Student: The target is a MarR family transcriptional regulator from an unclassified Flavobacterium.

Target sequence: MKTQEPIKSQSKSSVNQKVLLNITHTKNLLKDGLSEILKHYNLSHEQFNILQLLRDLNGKPANMFTIQERMREKNSNATRLVDKLLLKNLVLRKVCDENRRKIEIFITKKGLTALKNTEYKVLHYEMKFAENMTLTEITQLNRLLEKYRNINN

Starting binder: DDFSDEEIEAALRKIIKRAADDKDNEEAQFALQKIAYAAGKLEILDLPKLKGDADAVDEFAKALLNDPKGRKAVIKYLKQQ

Predicted starting complex, target first:
């Protein structure tokens, strides 16, 4: 008899649940806007992140292991993503002189230009979120988000 | 409204100098980013170049203040001080 009663289907969200919903909504808003910007440049988020990684190496190569390890999506296939970037001439692939089995990936000048143009539009979109925030507010938000996700201690 | 053109320019130049001279000055850097965003000039914000080049600072400050939204952002910053 106890198991036959329906579970109450509606309750008001707790404060903690509201925070989690707001984090999710904010993330989705950012992701949707970034996706629209990247679509104009025919880039996925993962391809954009690979270009950023390679740019941050200041002309030094990345091997495929490094690219795969730093992928933000664990299920991403770095080889397929790099192949698409190669087709667009945004990266190039060389065999390492020291170890012929080691593949090195470099960002091209075309890749650096595409990244620079795309990043400015990305930054512009991100500044919409901060436009009406004071320094105190944005600093406190960052500190609180770091505190909130600290669940491993 | 309550600030002369000279006061607005002086405030902006102070913000630029503080942001370029001290990369840990989060107030100055955040303020400058918001002003450059309002003026549509984020793409030319280059703190390393601004630190060592007075002509670059002059050119950047002029670009920001030639835009009414950039001028308004400086005024908004001043009102919050």
């Amino acid at each position: 008899m106890k198991t036959q009663e329906p579970i109450k289907s509606q309750s008001k969200s707790s404060v903690n649940q509201k925070v989690l919903l707001n984090i999710t909504h904010t993330k989705n808003l950012l992701k949707d806007g970034l996706s629209e910007i990247l679509k104009h440049y025919n880039l996925s988020h993962e391809q954009f992140n690979i270009l950023q990684l390679l740019r941050d190496l200041n002309g030094k190569p990345a091997n495929m292991f490094t690219i795969q390890e730093r992928m933000r999506e664990k299920n991403s296939n770095a080889t397929r993503l790099v192949d698409k970037l190669l087709l667009k001439n945004l990266v190039l692939r060389k065999v390492c002189d020291e170890n012929r089995r080691k593949i090195e990936i470099f960002i091209t000048k075309k890749g650096l230009t595409a990244l620079k143009n795309t990043e400015y539009k990305v930054l512009h979109y991100e500044m919409k979120f901060a436009e009406n925030m004071t320094l105190t507010e944005i600093t406190q938000l960052n500190r609180l988000l770091e505190k909130y996700r600290n669940i491993n201690n | 409204d309550d600030f002369s053109d000279e006061e607005i320019e002086a405030a902006l130049r102070k913000i630029i100098k503080r942001a370029a001279d001290d990369k840990d000055n989060e107030e100055a850097q955040f303020a400058l980013q918001k002003i450059a965003y309002a003026a549509g000039k984020l793409e030319i914000l280059d703190l390393p170049k601004l630190k060592g080049d007075a002509d670059a600072v002059d050119e950047f400050a002029k670009a920001l203040l030639n835009d009414p939204k950039g001028r308004k952002a400086v005024i908004k910053y001043l009102k919050q001080q």

All structures and binding changes here are computed predictions, unconfirmed by measurement.

The binder's Tyr37, on helix 2, rests against the target's His124, Met127, Lys128 and Glu131, and its loop residue Leu42 against the target's Leu123, His124 and Met127. How would it fare with Tyr37→Val and Leu42→Ala?

Tutor: Likely far worse than the starting sequence, which stays the parent. No reliable bound arrangement emerges. Both side chains shrink, probably leaving too little to cover the target helix around Met127.

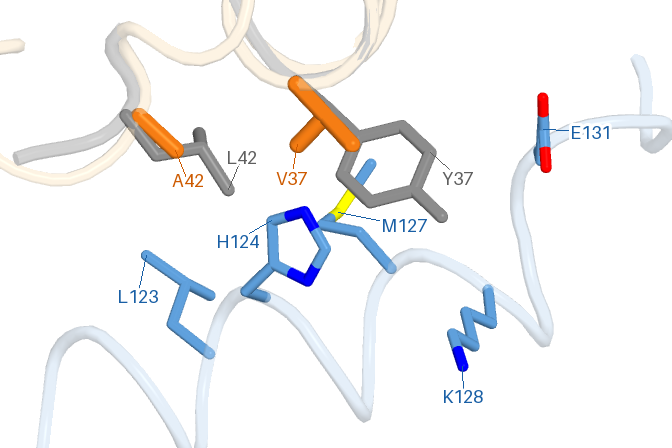
Tyr37→Val and Leu42→Ala overlaid on the parent's pose, with old side chains gray, new ones orange, and target Leu123, His124, Met127, Lys128 and Glu131 blue. Each close-up shows one of several predicted models, with close polar atoms joined by dashes; the text counts only contacts that most of the models share.

Student: The binder's Lys34, on helix 2, touches target Met127 and hydrogen-bonds to the backbone of target Met133. Do Lys34→Leu and Tyr37→Arg tighten or loosen the modelled complex?

Tutor: They loosen it greatly, and the binder's placement becomes uncertain. Leucine cannot make that hydrogen bond, and arginine replaces an aromatic ring with a flexible, charged chain. Either could contribute.

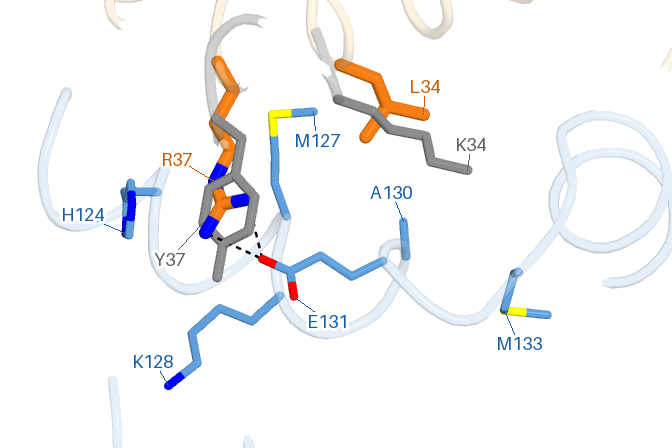
Tyr37→Arg and Lys34→Leu beside target His124, Met127, Glu131 and Met133.

Student: The binder's Phe30, on helix 2, sits against target Ala130, Leu135 and Ile138, while its loop residue Glu43 meets target Tyr120. Do Phe30→Val and Glu43→Asp help, hurt or do neither?

Tutor: They hurt predicted binding badly, leaving no convincing complex. Valine probably cannot fill the hydrophobic patch as the ring does, though the shorter aspartate may also matter.

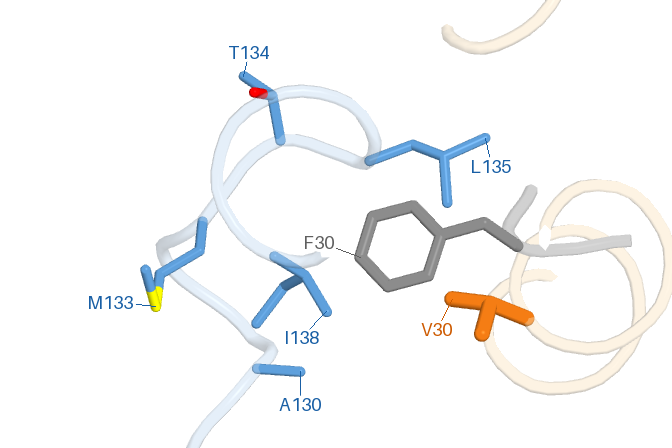
Phe30→Val with target Ala130, Leu135 and Ile138.

Student: Is predicted binding lower or higher after Ala38→Val, Leu42→Ile, Ala54→Pro and Gln80→Glu? Leu42 touches target Leu123, His124 and Met127; the others, on helices 2, 3 and 4, lack steady target contacts.

Tutor: Higher, so this becomes the parent sequence. Ile42 lies against target Tyr120, Leu123 and His124. The binder's Gln33 also reaches target Leu123, and its Tyr37 gains a hydrogen bond to target Glu131. Isoleucine's branching may seat the loop better, but the four substitutions cannot be separated.

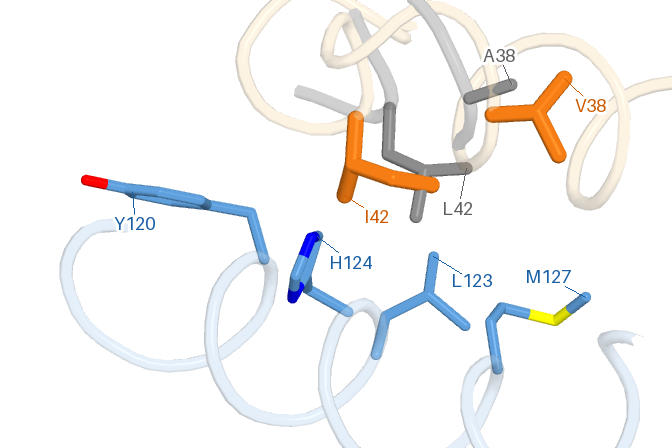
Leu42→Ile and Ala38→Val, shown with target Tyr120, Leu123, His124 and Met127.

Student: The binder's Glu27, on helix 2, touches target Leu135, its Tyr37 now bonds to target Glu131, and its Glu80 has no steady partner. What happens to binding with Glu27→Asp, Tyr37→Phe and Glu80→Asp?

Tutor: It likely goes down. Asp27 and Phe37 keep their neighbours, but phenylalanine lacks the hydroxyl for the hydrogen bond, and the binder's Ile42 loses target His124. Those losses may explain the decline.

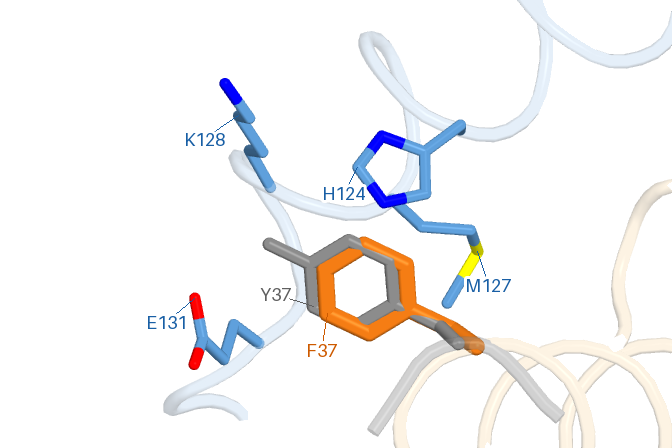
Tyr37→Phe among target His124, Met127, Lys128 and Glu131.

Student: Would Lys34→Thr and Glu43→Gln make a stronger or weaker binder? The lysine engages target Met127 and Met133, and the glutamate target Tyr120.

Tutor: Weaker, by prediction. Thr34 only grazes Met127, and Gln43 hardly reaches Tyr120. Threonine is presumably too short to replace lysine's bond to the target backbone.

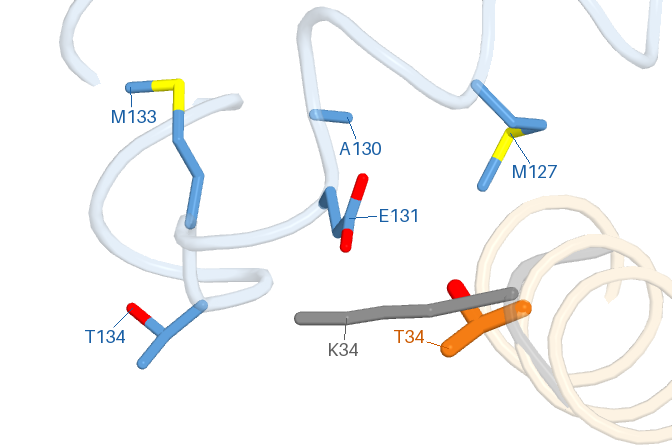
Lys34→Thr near target Met127, Glu131 and Met133.

Student: The binder's Gln33, next to that lysine, contacts target Leu123 and Met127. How would a variant with Gln33→Lys and Lys34→Asn compare with the parent sequence?

Tutor: Likely far worse, with no dependable binding geometry. Asparagine may fall short of the target's Met133 backbone, and a lysine one position earlier points elsewhere on the helix, so it probably cannot stand in.

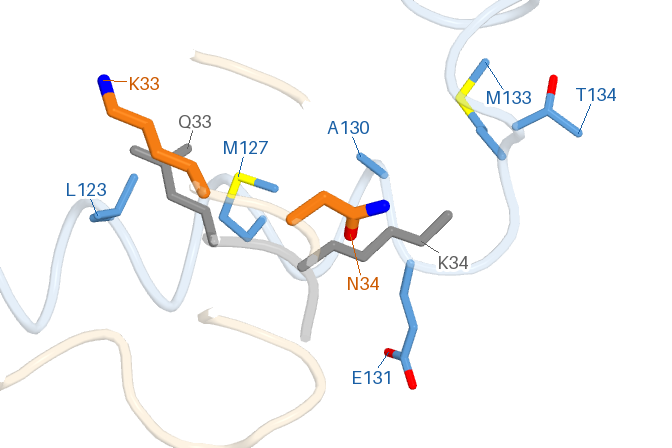
Lys34→Asn and Gln33→Lys with target Leu123, Met127 and Met133.

Student: The binder's Asn25 in a loop, Ile35 on helix 2 and Asn66 on helix 3 make no lasting target contact. Do Asn25→Asp, Ile35→Thr and Asn66→Asp tighten or loosen the computed complex?

Tutor: They tighten it, and all three enter the parent sequence. The new residues make no lasting contact either, so the contacts do not explain the gain.

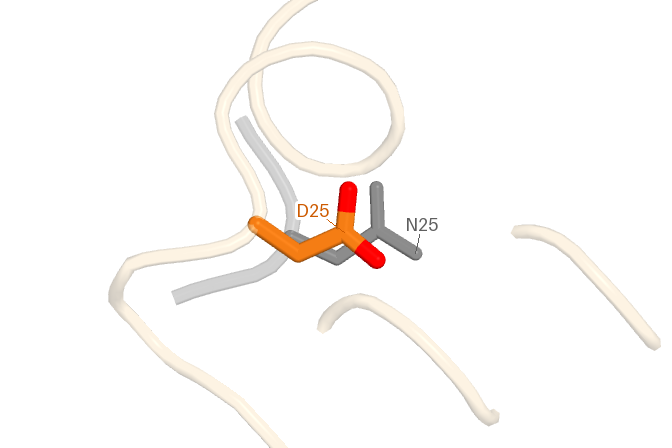
Asn25→Asp, with no target residue near enough to draw.

Student: How do you rate Glu27→Asp, Phe30→Tyr, Tyr37→Phe and Glu43→Met? The old residues span the site, from target Leu135 and Ile138 through Glu131 to Tyr120.

Tutor: They are predicted to hurt severely, and the binder finds no clear position. Tyr30 may push a polar hydroxyl into the hydrophobic patch while Phe37 gives up a bonding one, but no single cause is isolated.

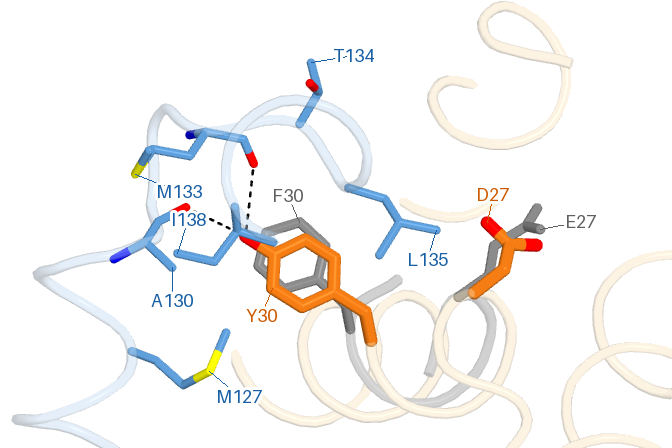
Phe30→Tyr and Glu27→Asp beside target Ala130, Leu135 and Ile138.

Student: The binder's Ala10, on helix 1, has no steady target contact, and its Glu43 leans on target Tyr120. Is binding lower or higher after Ala10→Ser and Glu43→Arg?

Tutor: Higher in the model, and both are carried forward. Ser10 gains no contact, while Arg43 still meets Tyr120. Arginine's flat, positive end may suit an aromatic ring better than a carboxylate does, although a contribution from serine remains possible.

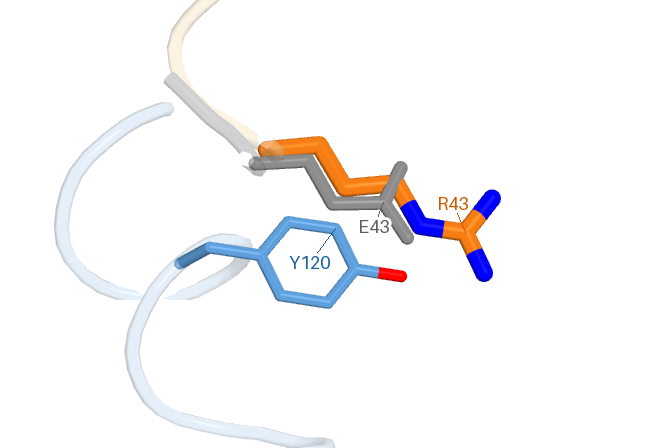
Glu43→Arg next to target Tyr120.

Student: What happens to binding with Lys17→Ala on helix 1, plus Leu47→Lys and Lys49→Ala in a loop? None of the old residues consistently touches the target.

Tutor: It likely drops sharply. The new residues stay off the target, and the binder's Asp46 and Glu80 even gain contacts with target Lys116 and Thr134, respectively. That does not account for the drop; perhaps losing the leucine unsettles the binder's own fold.

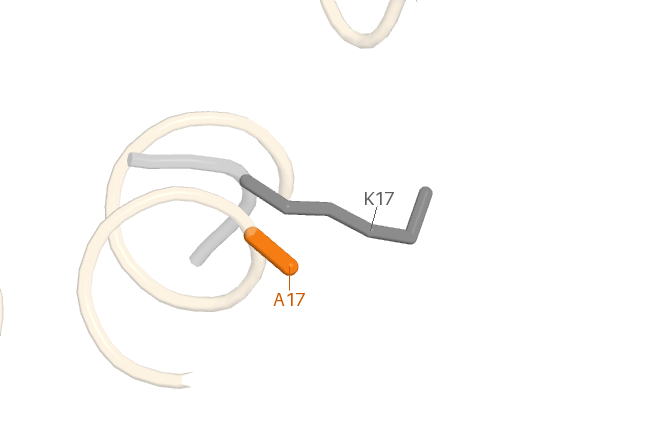
Lys17→Ala, with no target residue close enough to show.

Student: The binder's Tyr37 covers target His124, Met127, Lys128 and Glu131, while its Lys76, on helix 4, has no steady partner. Would Tyr37→Ala with Lys76→Glu give a stronger or weaker binder?

Tutor: Neither; predicted binding is comparable, and the parent sequence stays. Ala37 retains only Met127. However, the binder's Glu76 and Tyr77 now reach target Thr134 and Leu135, and its Phe30 and Lys34 add target Met127 and Glu131, respectively. These gains may offset the missing ring.

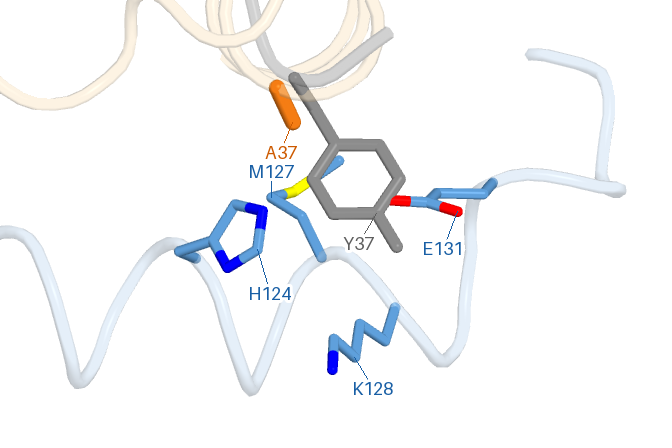
Tyr37→Ala facing target His124, Met127, Lys128 and Glu131.

Student: How would the binder fare with Glu27→Asp, Ile42→Arg and Arg43→Ala? Glu27 touches target Leu135, Ile42 touches target Tyr120, Leu123 and His124, and Arg43 shares Tyr120.

Tutor: Likely far worse than the parent sequence, with no trustworthy complex. The loop plausibly loses its hold, since a charge replaces the hydrophobic isoleucine and alanine offers the tyrosine little surface.

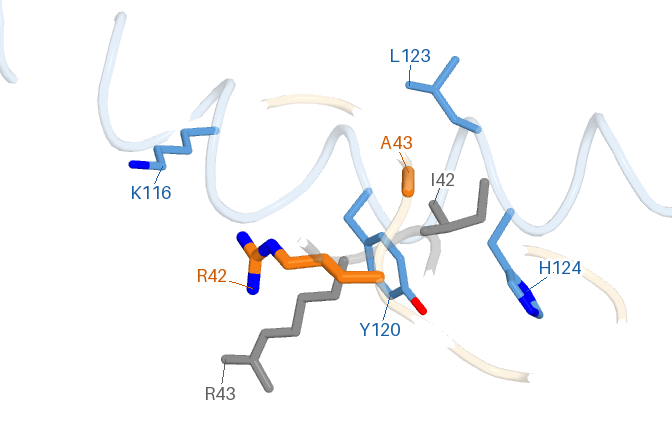
Ile42→Arg and Arg43→Ala near target Lys116, Tyr120, Leu123 and His124.

Student: Do Glu27→Trp, Lys34→Trp and Tyr37→Ser tighten or loosen the modelled complex? They replace the helix 2 residues that touch target Leu135 and bond to target Met133 and Glu131.

Tutor: They loosen it greatly, leaving the binding mode unresolved. The bulky tryptophans may crowd the interface, while both the lysine and the tyrosine that supply those hydrogen bonds are gone.

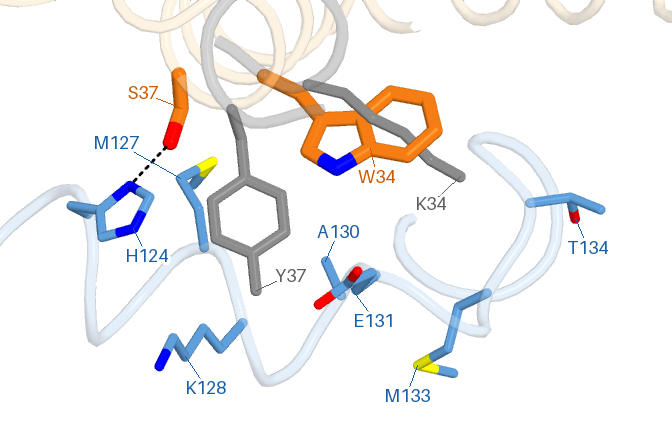
Tyr37→Ser and Lys34→Trp with target His124, Met127, Glu131 and Met133.

Student: Take Glu27→Gln, beside target Leu135, and Lys34→Leu, where the lysine meets target Met127 and Met133. Is that helpful, harmful or neutral?

Tutor: Harmful, the prediction says. Gln27 keeps Leu135, Leu34 rests on target Met127 and Glu131, and the binder's Glu80 picks up target Thr134. The bond to the Met133 backbone disappears, suggesting that packing alone does not replace it.

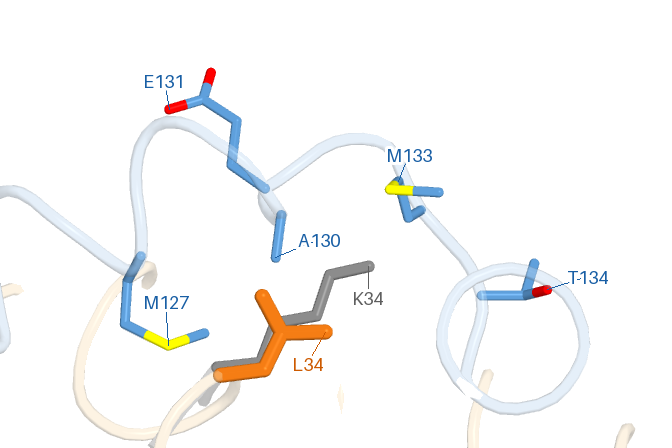
Lys34→Leu beside target Met127, Glu131 and Met133.

Student: Is computed binding lower or higher after Ile42→Leu, Arg43→Pro and Ala63→Val? Both loop residues touch target Tyr120, Ile42 also meets target Leu123 and His124, and Ala63 on helix 3 has no steady contact.

Tutor: Lower. Leu42 keeps Leu123 and His124 but loses Tyr120, although Pro43 still touches it and the binder's Glu80 reaches target Thr134. Poorer coverage of the tyrosine, or proline's constraint on the loop, could be responsible.

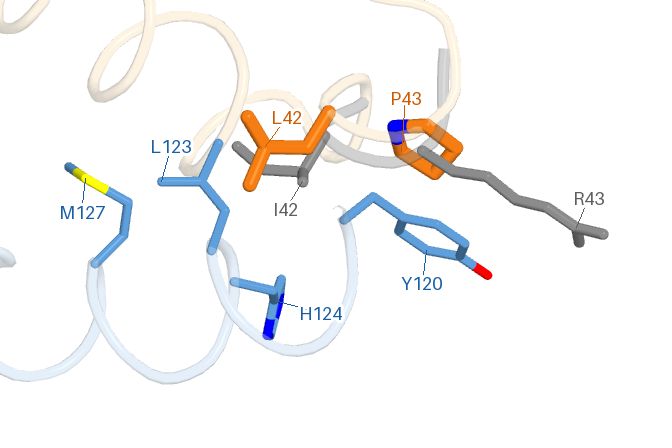
Ile42→Leu and Arg43→Pro with target Tyr120, Leu123, His124 and Met127.

Student: The binder's Asp53, in a loop, and Lys76, on helix 4, both lack steady target contacts. What happens to binding with Asp53→Asn and Lys76→Glu?

Tutor: It likely goes up, and this becomes the parent sequence. Asn53 stays off the target, but Glu76 meets target Thr134. The binder's Tyr77 settles against target Leu135, and its Glu80 touches and hydrogen-bonds to Thr134. Helix 4 seems to extend the interface, as in the other Lys76→Glu variant, though Asn53 may contribute too.

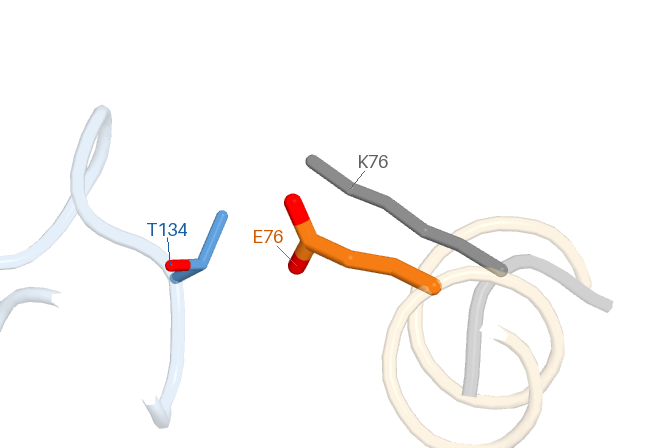
Lys76→Glu beside target Thr134.

Student: Which design is best overall?

Tutor: That one, which is predicted to bind far better than the starting binder and has a confidently modelled interface.

Its sequence: DDFSDEEIESALRKIIKRAADDKDDEEAQFALQKTAYVAGKIRILDLPKLKGNPDAVDEFAKALLDDPKGRKAVIEYLKEQ

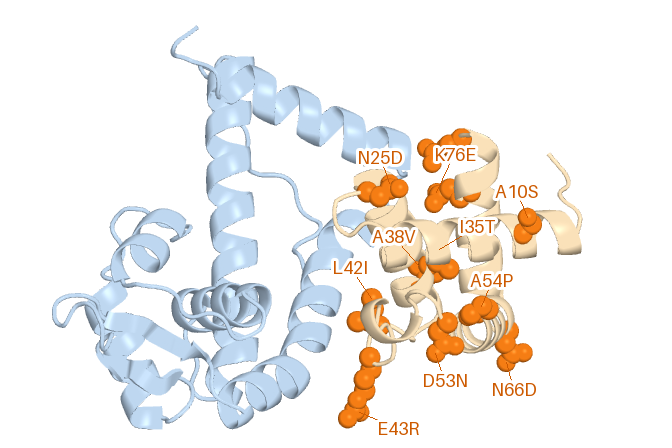
The final complex, with the target pale blue, the binder pale orange and side chains that differ from the start as orange spheres.

Student: What does this target want from a binder?

Tutor: The predictions favor hydrophobic packing along its helices, supported by hydrogen bonds. On binder helix 2, that means a nonpolar ring at Phe30 for target Met127, Ala130, Leu135 and Ile138, and a long donor at Lys34 for the target's Met133 backbone. The binder's Tyr37 supplies both a ring and a bond to target Glu131, though contacts elsewhere may compensate for its loss.

In the binder's loop, they favor branched, hydrophobic Ile42 and long, positive Arg43 around target Tyr120. On helix 4, they favor Glu76, Tyr77 and Glu80 against target Thr134 and Leu135, with Glu80 hydrogen-bonding to target Thr134, Thr136 and the backbone of Leu135 and Thr136.

They disfavor variants that shrink or add polarity to the binder's Phe30, replace Lys34, put a tiny or charged residue at position 42, or change Lys17, Leu47 and Lys49 together. Since every variant combines substitutions, each preference at a single position remains an inference.